User: Which surface of the target does the binder cover?

Expert: It covers an exposed strand edge and the neighbouring loops of a KTSC domain-containing protein from Methanobacteriales. All structures and effects on binding here are a prediction model's presumably reasonable guesses, not measurements.

User: These are the sequences I have.

Target: MAVDWIRIRDVLGAEHTYTTGPRGNAIDIRVSERKITVTYLRNGTPAQMVFLKSNIVYYEYSSEHLRKKYERQV

Starting minibinder, 77 residues: MKLKLSKKQERAIDNFLDALEQNPPGVRGAIVEIDLPGARTINLYLPRPPSPEERAEIERRARKYGLQVEIRLRKAA

Structure prediction before any mutation:
């Protein structure tokens, strides 16, 4: 499931925030059952950051379609 | 510029991640990063340096799926 932005709080207390779009820091953000995958440019080179949901205290995200279609998130 | 993993690469990485979660050798709070050109090396960011035994097990699990792991330290929050 692709999302427009995400905020992740991990089990070590760090927060990670990513936003897609022309002014954002990510190319693509995907939320799946077990992980969150963020594709971005690291010094001009593409990379993927992967957050395992088992290491996440909570996350929140936004999408125009999800405002009209509420779903439970883990 | 390559922005996607092949299905074979994706399966290998998913298998490695599953193995890390089932019997984590000191990987609580780990973050994984994949360099998409080539997608041969996984950067594993750990909250503290692993012991020699933990490092060997992490590397062994990665080799099982054809991956190389570069262990790095997470910055403190």
């Amino acid at each position: 499931m692709a999302v427009d932005w995400i905020r992740i709080r991990d089990v070590l207390g760090a927060e990670h925030t990513y936003t897609t779009g022309p002014r954002g820091n990510a190319i693509d953000i995907r939320v799946s059952e077990r992980k969150i995958t963020v594709t971005y440019l690291r010094n001009g080179t593409p990379a993927q950051m992967v957050f395992l949901k088992s290491n996440i205290v909570y996350y929140e995200y936004s999408s125009e379609h999800l405002r009209k279609k509420y779903e439970r998130q883990v | 510029m390559k922005l996607k993993l092949s299905k074979k690469q994706e399966r290998a990485i998913d298998n490695f991640l599953d193995a890390l979660e089932q019997n984590p050798p000191g990987v609580r709070g780990a973050i994984v990063e994949i360099d998409l050109p080539g997608a041969r090396t996984i950067n594993l960011y750990l909250p503290r340096p692993p012991s020699p035994e933990e490092r060997a097990e992490i590397e062994r699990r990665a080799r099982k799926y054809g991956l190389q792991v570069e262990i790095r330290l997470r910055k403190a929050a």

How do they fit together?

Expert: The binder's first strand pairs with the target's backbone at Gln48 and Val50. Its first helix faces target Arg34, Lys35 and Leu52, while its loops reach target Pro46, Leu12 and Asp10. Each mutant is compared with the baseline, the best binder so far.

User: What happens if the binder takes E21M, L36F and A77Q?

Expert: The modelled interaction gets weaker. In the helix, Met21 still touches target Leu52 but lacks glutamate's salt bridge to target Arg34 and hydrogen bond to Ser54. Among the binder's loops, Phe36 keeps leucine's contacts, while Gln77 leaves target Ala14. The lost polar bonds may matter, though no swap is isolated.

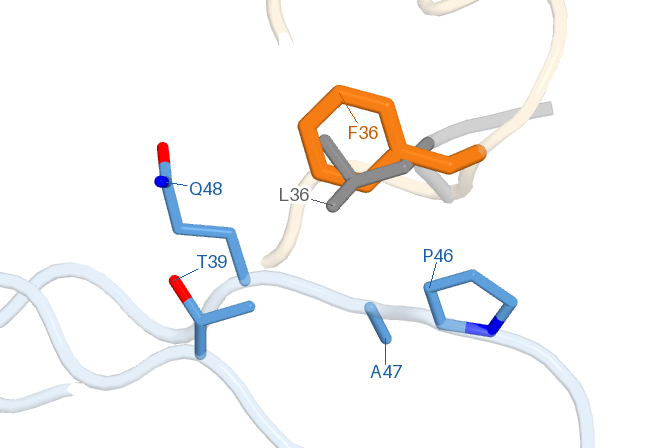
L36F beside target Thr39, Pro46, Ala47 and Gln48, with the old side chain gray, the new one orange and target residues blue. In every panel, a dashed line is a polar contact in that particular model; some don't hold up in repeat predictions, and the text doesn't count them.

User: What about V27T with D35P?

Expert: This pair strengthens the modelled interaction and becomes the baseline. Both are loop swaps: Thr27 drops a faint contact with target Asn55, and Pro35 trades a salt bridge to target Arg42 for a light touch on Pro46 and Ala47. These contacts don't explain the gain, though proline might stiffen the loop.

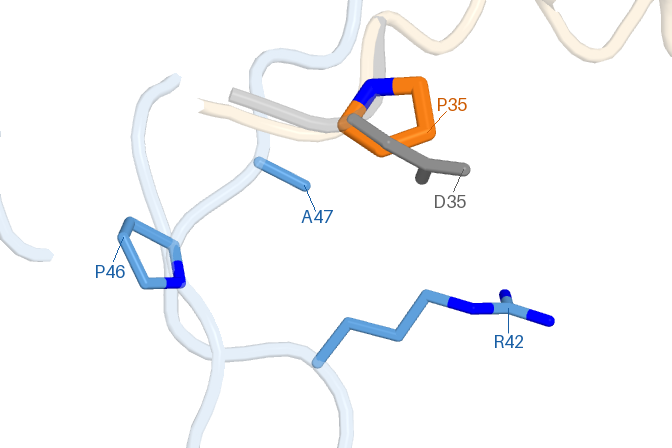
D35P near target Arg42, Pro46 and Ala47.

User: And D18K, E33I and L36Q?

Expert: They leave the modelled interaction weaker. Lys18 replaces a salt bridge to target Arg34 with a like charge. On the binder's strand, Ile33 keeps target Met49 but cannot bond to Tyr40 or Arg42 as glutamate does. Gln36 loses leucine's packing and its backbone bond to target Pro46. Any of these could contribute.

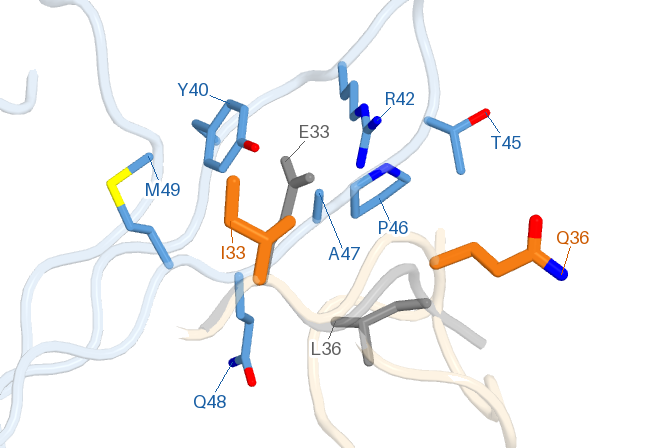
E33I and L36Q with target Tyr40, Arg42 and Thr45 through Met49.

User: How do D14E, G29R and I34E fare?

Expert: The modelled interaction gets much weaker, and the binder's placement is too uncertain to read new contacts. In the baseline, binder Asp14 pairs with target Lys35, while binder Gly29 and Ile34 make backbone bonds to target Asn55 and Gln48. Replacing a flexible glycine or charging a hydrophobic strand position could disturb that arrangement.

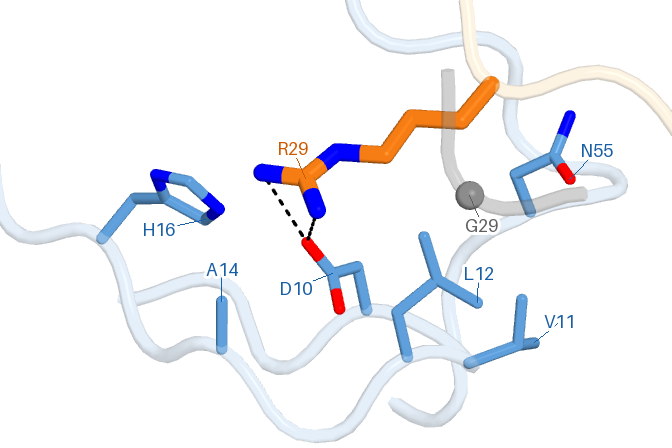
G29R near target Val11, Leu12 and Asn55.

User: Suppose it takes L3F, V32L and L36F.

Expert: The modelled interaction gets stronger, and all three enter the baseline. Near the binder's N-terminus, Leu3 reaches only target Pro46, whereas the broad Phe3 ring also covers Thr39, Ala47 and Gln48. Leu32 keeps the backbone bond to target Val50 and adds side-chain packing there. Phe36 loses its backbone bond and only grazes target Thr45 and Pro46, so the gain plausibly comes from the other two swaps.

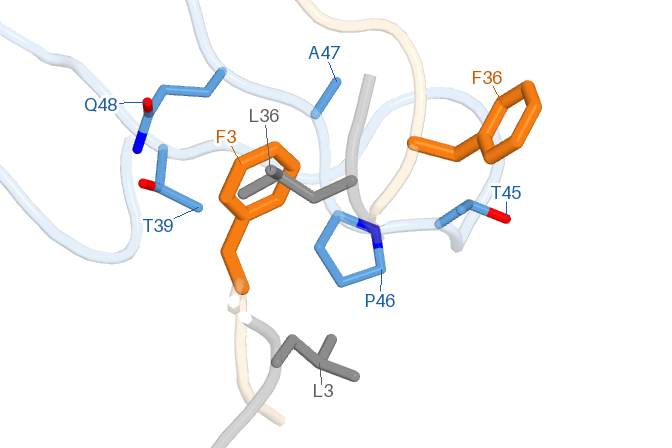
L3F and L36F beside target Thr39 and Thr45 through Gln48, with the old binder laid onto the new pose.

User: What do E21K, P35A and R74H do?

Expert: They weaken the modelled interaction sharply, leaving no trustworthy arrangement to inspect. Lys21 reverses the charge that pairs with target Arg34, and His74, in a loop, replaces the arginine bridging to target Asp10. Ala35 removes proline's rigidity. Poorer charge matching is a plausible cause.

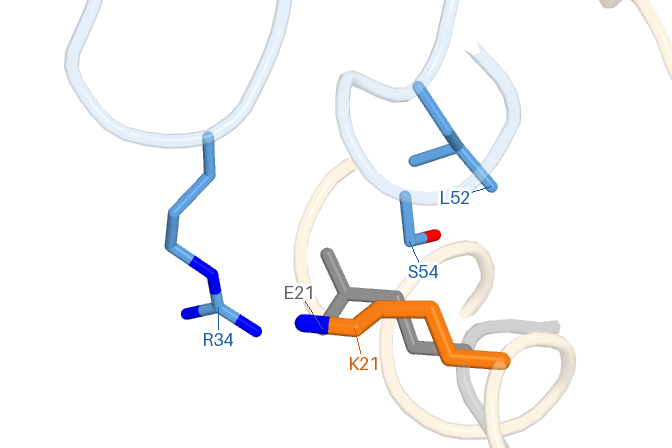
E21K near target Arg34, Leu52 and Ser54.

User: How about D18Y and E21D?

Expert: The modelled interaction stays about the same, so the baseline stands. Both helix positions lose their salt bridges to target Arg34, but Tyr18 lies against that arginine, and Asp21 hydrogen-bonds to target Ser54 while still touching Leu52. Those bridges seem replaceable.

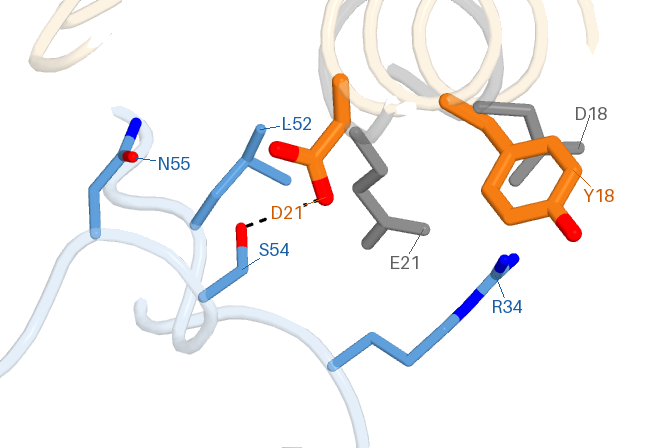
D18Y and E21D with target Arg34, Leu52, Ser54 and Asn55.

User: And F3L, L32R and E33R?

Expert: Here the modelled interaction is far weaker. Leu3 shrinks the ring's footprint back to target Pro46. Arg32 keeps its backbone bond, but its side chain moves from target Val50 to Leu52. Arg33 retains target Tyr40 and Met49 yet puts a positive charge beside Arg42. Lost packing and repulsion probably combine.

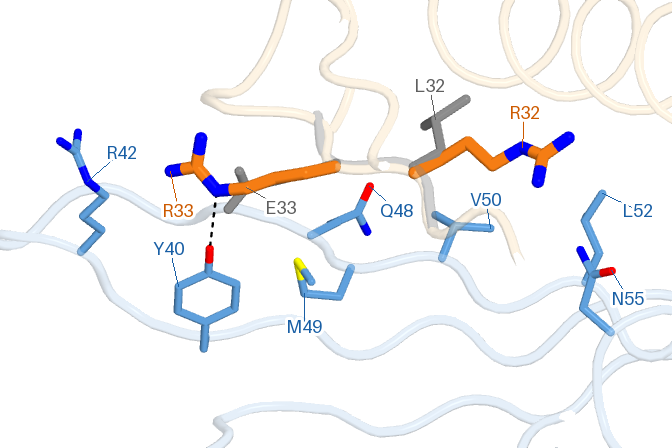
L32R and E33R near target Tyr40, Arg42, Met49, Val50 and Leu52.

User: What comes of E21R with I34L?

Expert: A weaker modelled interaction results. Arg21 leaves target Leu52 for Ser54 and faces Arg34 with a like charge in place of a salt bridge. Leu34 preserves the strand's backbone bond to target Gln48 and adds packing, making the charge reversal the likelier culprit.

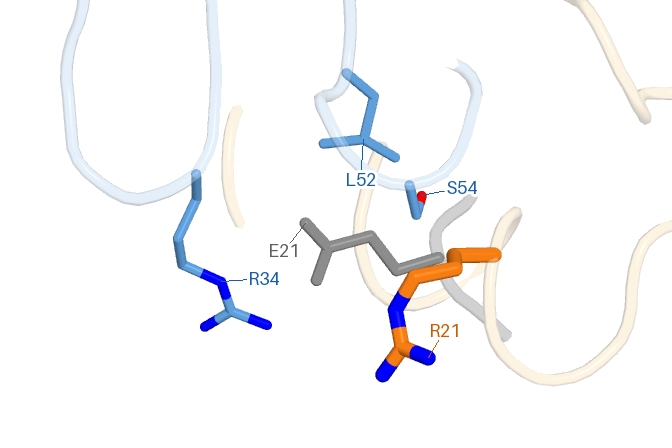
E21R beside target Arg34, Leu52 and Ser54.

User: What if one loop takes R28L, G29K and A30P?

Expert: The modelled interaction hardly changes. Leu28 loses arginine's hold on target Val11, and Pro30, which has no backbone NH, gives up the hydrogen bond to target Asn55. Lys29 settles against target Val11, Leu12 and Asn55, which glycine only skims, perhaps offsetting those losses.

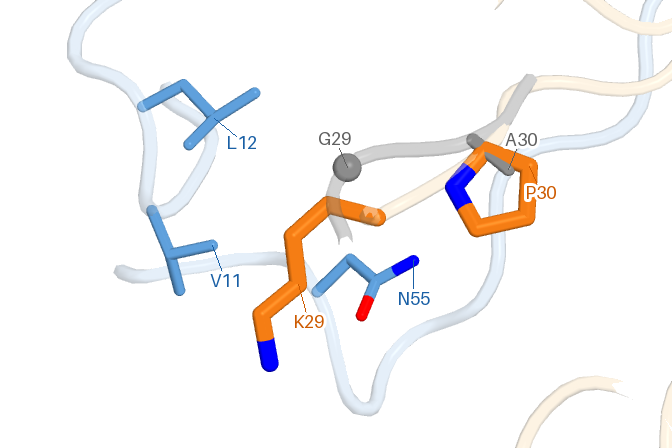
G29K and A30P with target Val11, Leu12 and Asn55.

User: And M1L with F36M?

Expert: They leave the modelled interaction essentially level. At the binder's tip, Leu1 rests more loosely than methionine against target Leu41 and Pro46. Met36, like phenylalanine, only brushes target Thr45 and Pro46.

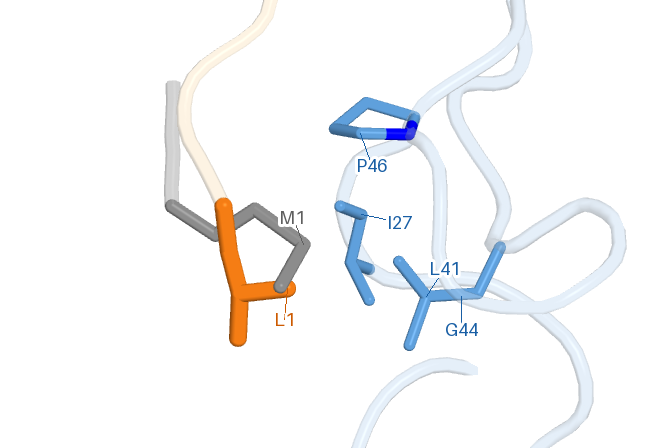
M1L near target Ile27, Leu41, Gly44 and Pro46.

User: What about L20F and I31F?

Expert: With these, the modelled interaction weakens. In the helix, Phe20 makes poorer contact with target Leu52 than leucine does. On the strand, Phe31 meets target Met49 and Phe51 just as isoleucine does. The rings may be too bulky for these sites.

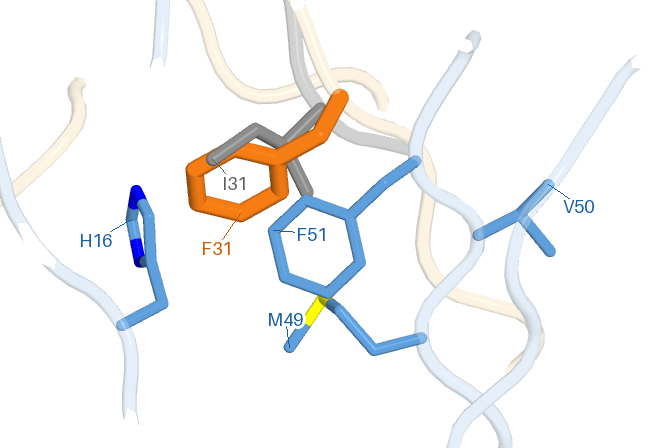
I31F beside target His16, Met49, Val50 and Phe51.

User: How do D18E and P24M turn out?

Expert: The modelled interaction grows stronger, and both are carried into the baseline. Glu18 only skims target Arg34, where aspartate forms a salt bridge, and loop position 24 makes no lasting target contact before or after. Binder Arg74 gains contact with target Leu12, while binder Glu21 leaves target Leu52. The contacts offer no clear explanation.

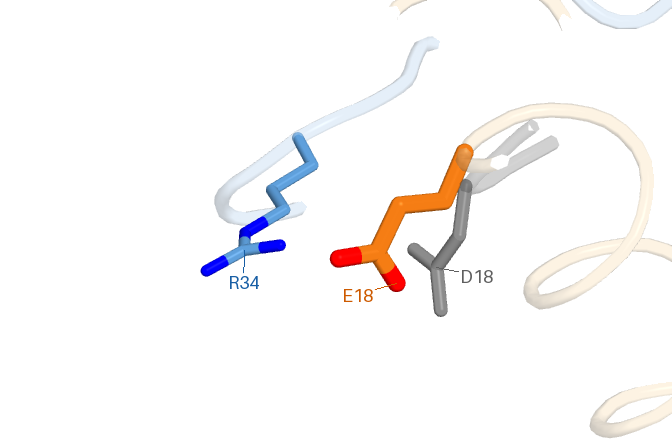
D18E beside target Arg34.

User: What happens with F3Q, D14E and R28W?

Expert: The modelled interaction gets weaker. Gln3 exchanges the ring's packing for a backbone bond to target Gln48, and Trp28 leaves target Val11 to graze Leu12. The longer Glu14 bridges to target Arg34 as well as Lys35, apparently without making up for the lost packing.

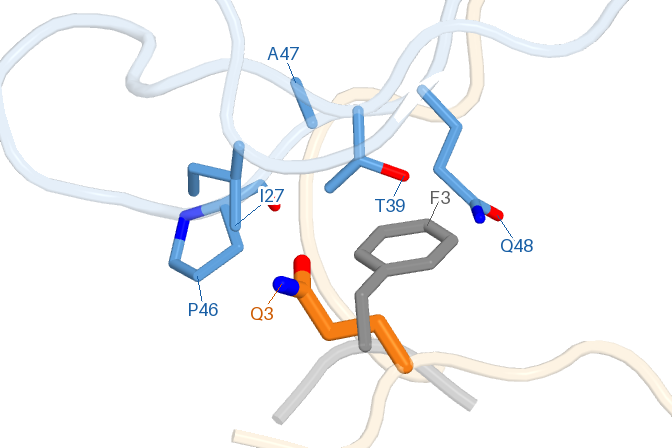
F3Q with target Ile27, Thr39, Pro46, Ala47 and Gln48.

User: And E21Y with R74E?

Expert: That pair makes the modelled interaction much weaker. Tyr21 moves from target Ser54 to Leu52 and Asn55, hydrogen-bonding to the latter. Glu74 loses target Leu12 and turns the salt bridge with Asp10 into a meeting of negative charges, a likely contributor.

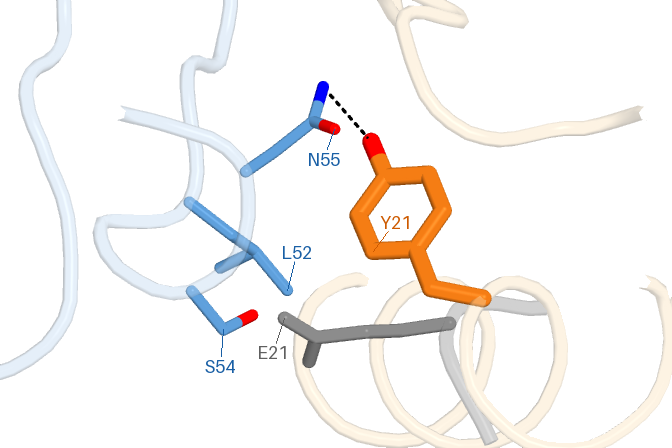
E21Y near target Leu52, Ser54 and Asn55, with the old binder laid onto the new pose.

User: What about F3L with L32F?

Expert: The modelled interaction weakens greatly. Leu3 touches target Pro46 and Gln48, adding a backbone bond to the latter, but loses Thr39 and Ala47. Phe32 keeps leucine's contacts with target Val50. That points toward position 3, although the extra bulk at 32 could also hurt.

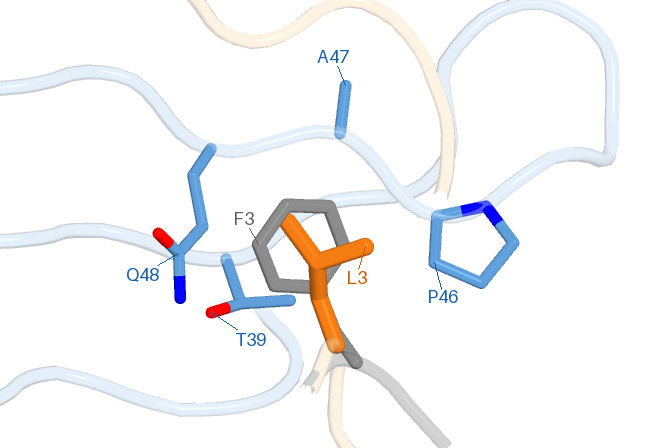
F3L beside target Thr39, Pro46, Ala47 and Gln48.

User: And F3I, A30I and I31V?

Expert: Again the modelled interaction is far weaker. Ile3 covers target Pro46 through Gln48 but misses Thr39, and binder Met1 slips off target Ile27 and Leu41. Ile30 loses the backbone bond to target Asn55, while the smaller Val31 still meets target Met49 and Phe51. Several loosened contacts may add up.

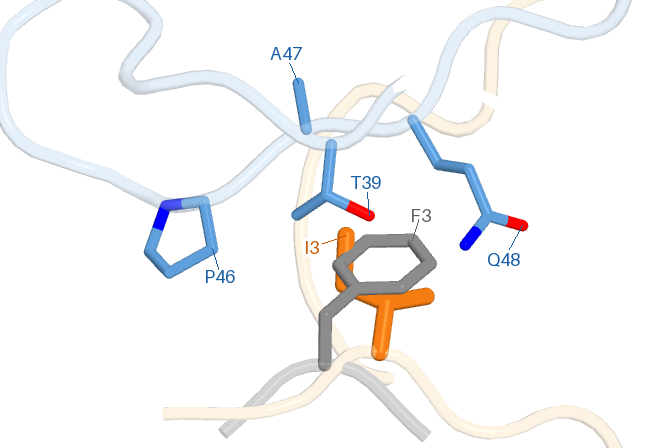
F3I beside target Thr39, Pro46, Ala47 and Gln48.

User: How do E21Q, P37L and A77E fare?

Expert: The modelled interaction becomes much weaker, and the binder shifts position. Neutral Gln21 gives up the hydrogen bond to target Ser54 and lies against Leu52 and Asn55. In the loops, Leu37 loses proline's contact with target Pro46, and Glu77 scarcely reaches target Ala14. The shift makes blame hard to assign.

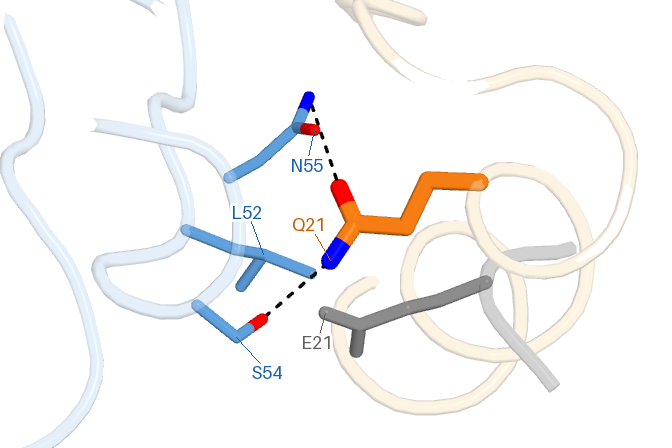
E21Q near target Leu52, Ser54 and Asn55, with the old binder laid onto the new pose.

User: What do M1A, L5M and F36Y do?

Expert: They make little difference to the modelled interaction. Ala1 largely gives up methionine's packing against target Ile27, Leu41 and Pro46, suggesting that contact is dispensable. In the loops, Met5 stays at the fringe of target Gln48, and Tyr36 at that of Thr45 and Pro46.

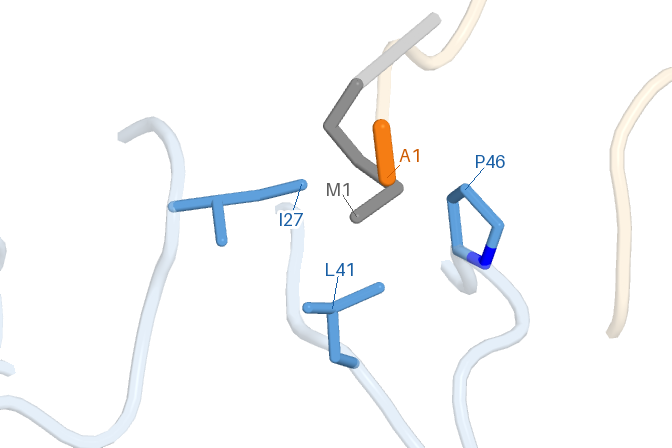
M1A near target Ile27, Leu41 and Pro46.

User: Which design is best overall?

Expert: The baseline carrying L3F, D18E, P24M, V27T, V32L, D35P and L36F. Its modelled interaction is far stronger than the starting design's, and its interface is predicted with confidence.

Final sequence: MKFKLSKKQERAIDNFLEALEQNMPGTRGAILEIPFPGARTINLYLPRPPSPEERAEIERRARKYGLQVEIRLRKAA

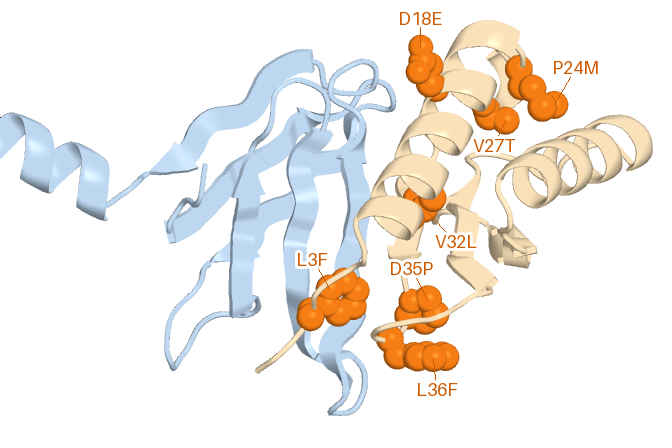
The whole final complex, with the target pale blue, the binder pale orange and side chains that differ from the start as orange spheres.

User: So what does this target want from a binder?

Expert: Every mutant combines swaps, so individual preferences are inferences. The predictions favor a strand paired with target Gln48 and Val50, carrying medium-sized hydrophobic side chains: binder Ile31 against target Met49 and Phe51, Leu32 against target Val50, and Ile34 alongside. They also favor phenylalanine at binder position 3, spread over target Thr39 and Pro46 through Gln48; every mutant replacing that ring has a weaker modelled interaction.

Around this core, they favor binder Glu33 by target Tyr40 and Arg42, binder Arg74 by target Asp10, and an acidic side chain at binder position 21 near target Ser54. The best design also keeps binder Asp14 by target Lys35, Leu17 by target Leu52 and Pro37 by target Pro46. Binder positions 1, 5 and 36 look more forgiving.

The predictions argue against positive charges facing target Arg34 or Arg42, a negative charge facing target Asp10, charged replacements at binder positions 32 and 34, and, more tentatively, bulky rings at binder positions 20, 31 and 32.